# Reading a nanobody's interface with a hemerythrin domain protein

The starting design was a nanobody that sat against a largely helical surface of its target, a hemerythrin HHE cation binding domain-containing protein. All structures and binding outcomes here were predicted by computer, and none was measured.

Target sequence: MTASTLEMALAFEHIRIRELADPAQQPGAARPDRRHQTDWFYAIAAQHLAAAEDVLLPHVRRLPGGPELVARYVGNAKELERSLRFLKARQYGDSRVQHLQPGRVWQEIGRLLAEHEDLEAEYSRMIGEELGSDDVSALTEKLLSAEEVAPTRAHPYSPHTGTAGRLAHRMWRLADTAWDSAEGRVVPTKYHVHPKRDSALSHYLRGTPMPDEVPDEMPDRPSWE

Starting nanobody: EVQLVESGGGVVQPGGSLRLSCAASGFTFSSYNMYWYRQAAGIERELIASIFKRDITLYVDSVKGRFTISRDNSENTMYLQMNSLRAEDTGLYYCAAAIFVSTRIAFGKDIDYWGQGTLVTVSS

Numbering runs sequentially along each chain, without an antibody scheme. The interface centred on target Phe12, surrounded by binder Tyr35, Leu47, Phe52, Leu58, Thr103 and Ile105. CDR3 also reached a second helical stretch, where binder Arg104 formed a salt bridge with target Glu141 and binder Phe107 lay against target Thr140 and Leu144. Each variant was built from and compared with the reference, meaning the best design up to that point.

## 1. Positions 53 and 101

The first variant put tyrosine in place of Lys53 in CDR2 and phenylalanine in place of Val101 in CDR3. The lysine had grazed target Glu19, and the valine had rested against target Arg16.

Predicted affinity was lower, so the starting design remained the reference. No reliable pose emerged. Either ring may have crowded the interface, but their effects could not be separated.

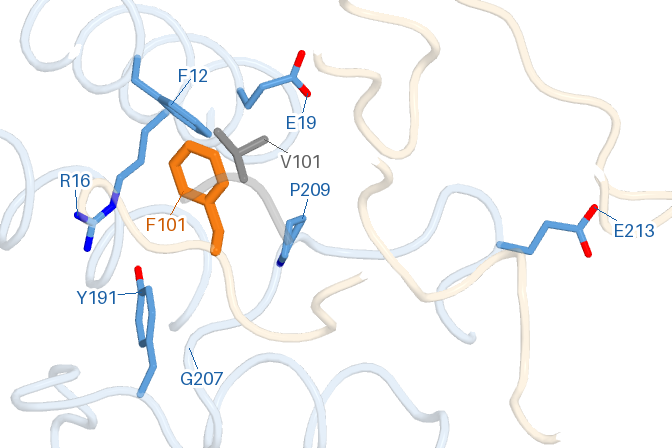
Phenylalanine (orange) in place of Val101 (gray), with target residues in blue, including Phe12, Arg16 and Glu19. Dashes in these pictures mark polar contacts in a single prediction; some don't hold up in repeat predictions, and the text doesn't count them.

## 2. Positions 32 and 106

Next came arginine in place of Tyr32 in CDR1 and leucine in place of Ala106 in CDR3. The tyrosine had made no consistent contact, while the alanine had just reached target Met8.

Predicted affinity was much higher, and this variant became the reference. Leu106 nestled against target Met8, Ala9 and Phe12, probably filling hydrophobic space that a methyl group had left open. Arg32 only brushed target Pro211. As the pose adjusted, binder Thr103 gained a hydrogen bond to target Glu13 and binder Lys53 settled against target Glu19, while binder Val60 left target Met8.

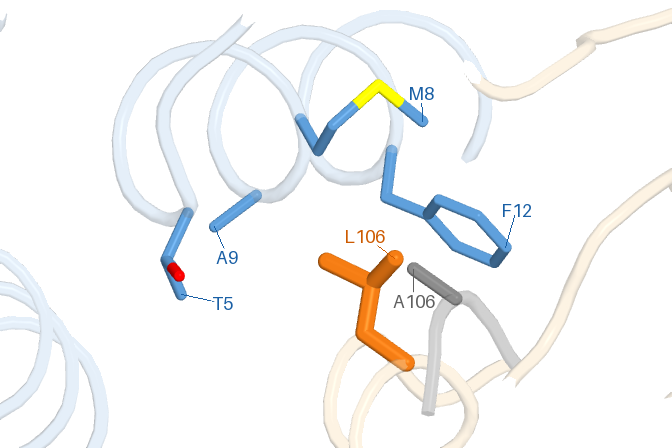
Leucine in place of Ala106, beside target Thr5, Met8, Ala9 and Phe12.

## 3. Position 32

This variant restored tyrosine in place of Arg32, the residue skimming target Pro211.

Predicted affinity was essentially unchanged, and the reference kept its arginine. The nanobody shifted, and the tyrosine again found no lasting partner. Because this variant differed from the start only by Leu106, the leucine evidently accounted for the preceding gain.

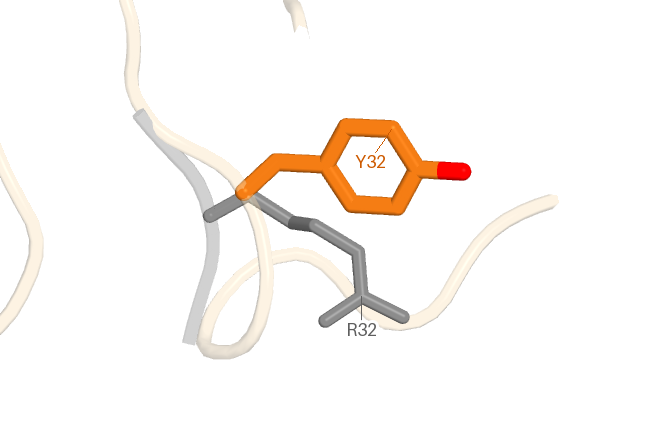
Tyrosine in place of Arg32, with the old binder superposed on the new pose and no target residue near enough to draw.

## 4. Position 100

Tyrosine in place of Phe100 added a hydroxyl to a CDR3 ring that had lightly touched target Lys190.

With predicted affinity about level, the reference stood. Tyr100 lay against target Trp40 in an altered pose, but the new aromatic contact brought no evident net benefit.

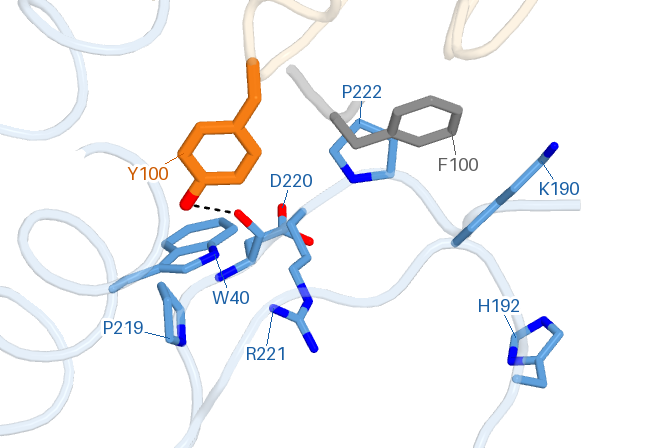
Tyrosine in place of Phe100, with target residues including Trp40, Lys190 and His192.

## 5. Position 52

In CDR2, tyrosine in place of Phe52 added a hydroxyl to a ring pressed against target Phe12 and Ile15.

Here predicted affinity was far lower, and the phenylalanine was retained. The variant could not be placed with confidence. A hydroxyl is costly to bury without a hydrogen-bonding partner, and this nonpolar patch probably lacked either the partner or the room.

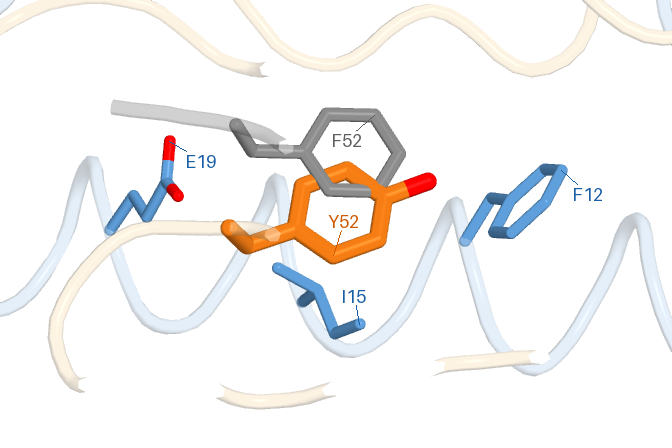
Tyrosine in place of Phe52, with target Phe12, Ile15 and Glu19.

## 6. Position 110

Glutamine in place of Asp110 removed a negative charge from CDR3, where the aspartate had made glancing contact with target Lys190.

The substitution left predicted affinity much as it was and was not kept. The pose moved, and Gln110 held no persistent contact. The aspartate's attraction to that lysine had apparently contributed little.

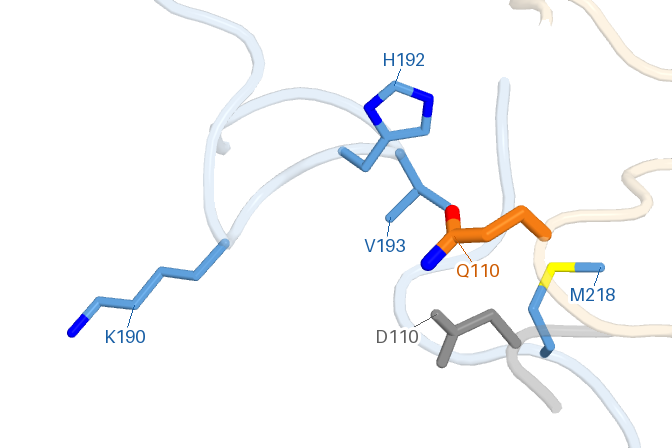
Glutamine in place of Asp110, with target Lys190, His192, Val193 and Met218.

## 7. Positions 50 and 58

Two CDR2 substitutions came together: tryptophan in place of Ser50 and arginine in place of Leu58. The serine had scarcely met target Phe12, whereas the leucine had covered target Met8, Ala11, Phe12 and Ile15.

The pair gave much lower predicted affinity and was set aside. There was no dependable pose to inspect. A bulky indole beside target Phe12 or a charge on the hydrophobic patch could each have been responsible.

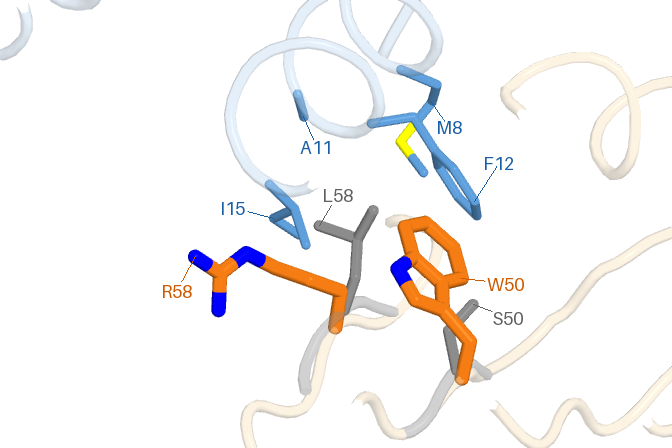
Arginine in place of Leu58 and tryptophan in place of Ser50, overlaid on the earlier pose with target Met8, Ala11, Phe12 and Ile15.

## 8. Position 99

Lysine went in place of Ile99, a CDR3 residue that had leaned on target Val193.

Predicted affinity hardly moved, so the isoleucine stayed. Lys99 had no stable contact, and in the shifted pose binder Lys53 formed a salt bridge with target Glu19. Either the lost packing mattered little or changes elsewhere offset it.

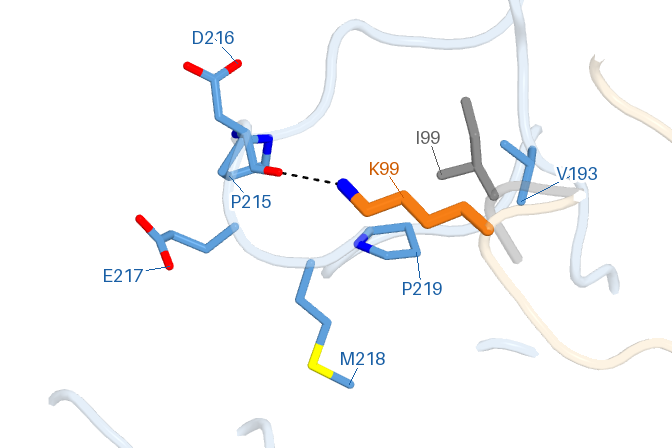
Lysine in place of Ile99, with the old binder superposed on the new pose and target residues including Val193, Asp216 and Glu217.

## 9. Position 58

Methionine in place of Leu58 changed the CDR2 side chain lying across target Met8, Ala11, Phe12 and Ile15.

The variant roughly matched the reference in predicted affinity and did not replace it. The pose shifted, with Met58 keeping those partners except Ile15. A flexible hydrophobic chain of similar size seemed able to do the leucine's job.

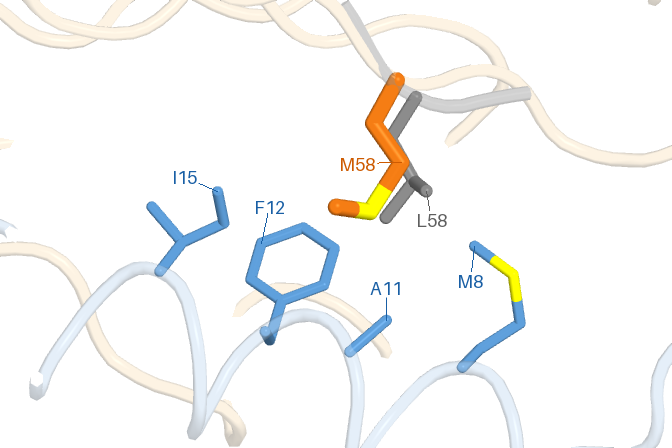
Methionine in place of Leu58, with target Met8, Ala11, Phe12 and Ile15.

## 10. Positions 53 and 105

This variant combined tyrosine in place of Lys53 with tryptophan in place of Ile105. The CDR2 lysine had engaged target Glu19 through packing and a backbone hydrogen bond, and the CDR3 isoleucine had flanked target Phe12.

Predicted affinity was sharply lower, and neither substitution was carried forward. The binding pose was uncertain. Tryptophan may have overfilled the space around target Phe12. Tyr53 had now appeared in two poorer variants, which made it suspect, although it was never tested alone.

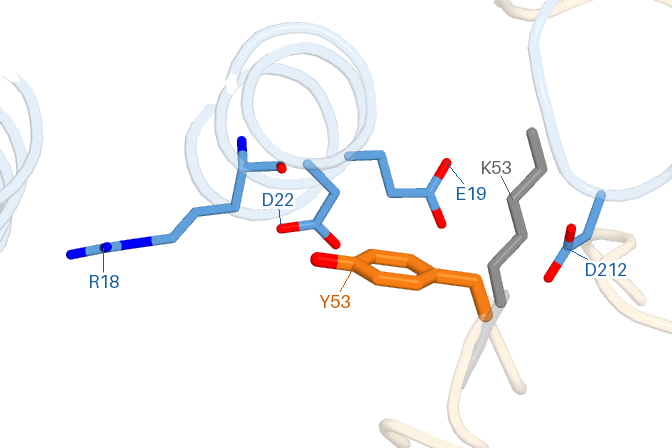
Tyrosine in place of Lys53, overlaid on the earlier pose with target Arg18, Glu19, Asp22 and Asp212.

## 11. Position 31

Tyrosine in place of Ser31 enlarged a CDR1 residue that had only just reached target Asp212.

No appreciable change in predicted affinity followed, and the serine remained. The nanobody repositioned, but the ring found no regular partner, suggesting that this position lay at the rim of the interface.

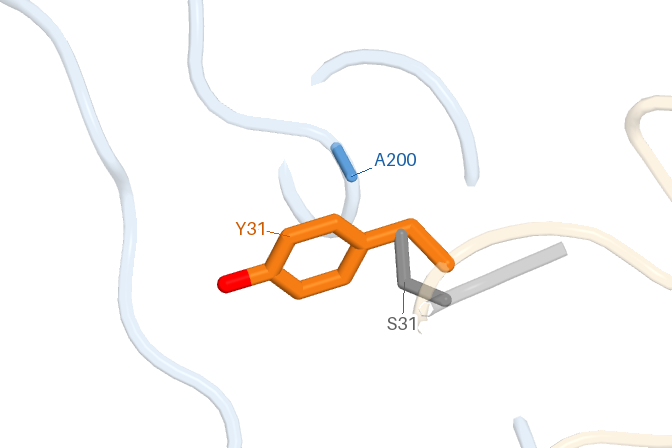
Tyrosine in place of Ser31, with the old binder superposed on the new pose and target Ala200 drawn.

## 12. Positions 100 and 110

CDR3 received leucine in place of Phe100 and histidine in place of Asp110. Both old residues had made marginal contact with target Lys190.

Predicted affinity came out higher, making this the new reference. In a shifted pose, Leu100 met target Leu205, while His110 packed against target His192 and hydrogen-bonded to it. Binder Ile99 gained target Leu205 and Arg206, and binder Arg104 added a hydrogen bond to target Ser145, though binder Leu58 lost target Met8. A closer CDR3 fit was the likely reason, but neither substitution could be credited alone.

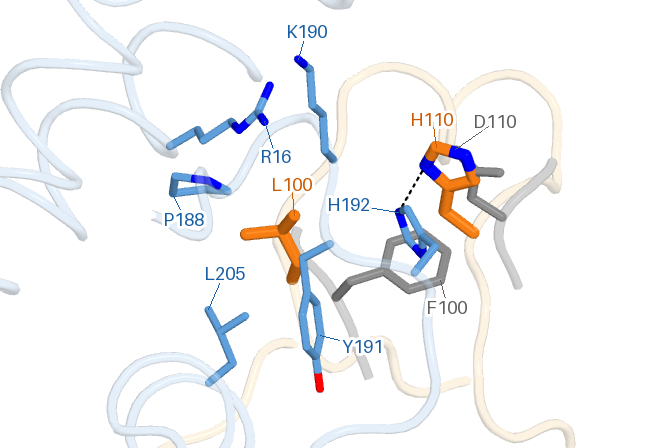
Leucine in place of Phe100 and histidine in place of Asp110, with target residues including Lys190, His192 and Leu205.

## 13. Position 103

Proline was put in place of Thr103 in CDR3. The threonine had contacted target Ala9, Phe12 and Leu144, with hydrogen bonds to target Glu13 and the backbone of Ala9.

The result was higher predicted affinity, and the proline joined the reference. Both hydrogen bonds disappeared, but its ring fitted against target Ala9, Phe12, Glu13, Arg16 and Leu144. Binder Leu100 also gained target Arg16, and binder Val101 gained target Ile15. Broader packing, perhaps helped by a stiffer loop, apparently outweighed the lost bonds.

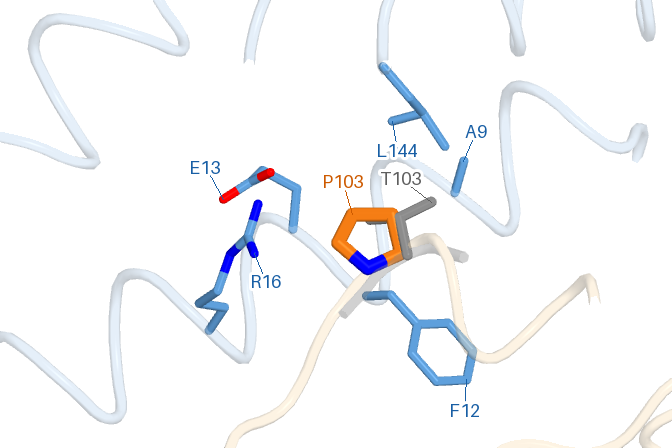
Proline in place of Thr103, with target Ala9, Phe12, Glu13, Arg16 and Leu144.

## 14. Positions 33 and 112

Glutamate in place of Asn33 in CDR1 was paired with methionine in place of Asp112 in CDR3. The asparagine had hydrogen-bonded to target Glu19, while the aspartate had no regular target partner.

Predicted affinity was far lower, leaving the reference in place. No trustworthy pose was obtained. Facing target Glu19 with another carboxylate plausibly exchanged a hydrogen bond for repulsion, though the methionine may also have contributed.

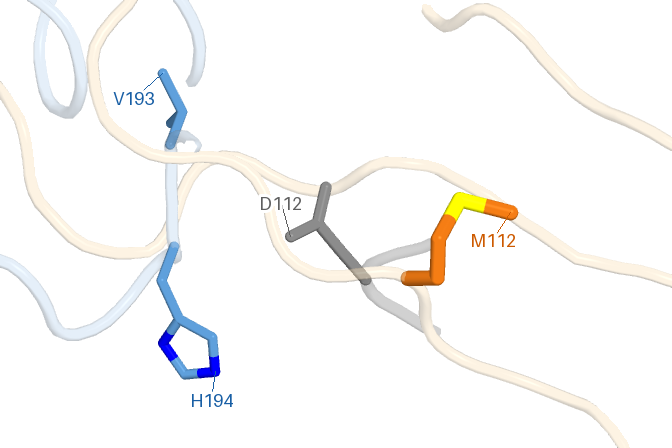
Methionine in place of Asp112, overlaid on the earlier pose with target Val193 and His194.

## The best design and what the predictions favored

Variant 13 ranked best, with much higher predicted affinity than the start. It carried Arg32, Leu100, Pro103, Leu106 and His110, and its interface was modelled with confidence.

Final nanobody: EVQLVESGGGVVQPGGSLRLSCAASGFTFSSRNMYWYRQAAGIERELIASIFKRDITLYVDSVKGRFTISRDNSENTMYLQMNSLRAEDTGLYYCAAAILVSPRILFGKHIDYWGQGTLVTVSS

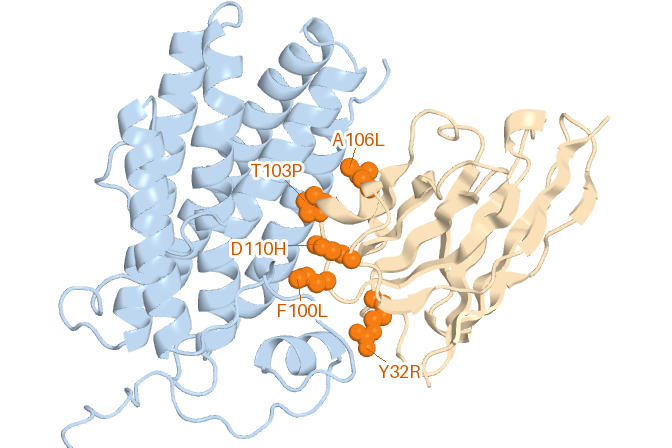
The final complex, with the target pale blue, the binder pale orange and side chains that differ from the start as orange spheres.

Above all, the predictions favored a snug hydrophobic enclosure for target Phe12 and its helical neighbours, built from binder Tyr35, Leu47, Phe52, Leu58, Val101, Pro103, Ile105 and Leu106. The clearest preferences were leucine over alanine at 106, proline over threonine at 103 and phenylalanine over tyrosine at 52. Position 58 accepted leucine or methionine.

Around that core, the favored design had complementary polar partners: binder Asn33 for target Glu19, binder Arg54 for target Asp22, and binder Arg104 for target Glu141 and Glu148, although neither arginine was varied. Binder Leu100 and His110 were favored as a pair, facing target Leu205 and His192. The single substitutions at binder positions 31, 32 and 99 made little difference.

The predictions argued against a hydroxyl on the binder's ring at 52. More tentatively, since these came in pairs, they disfavored large aromatics at 50, 53, 101 and 105, a charge at 58, and an acid at 33 opposite target Glu19.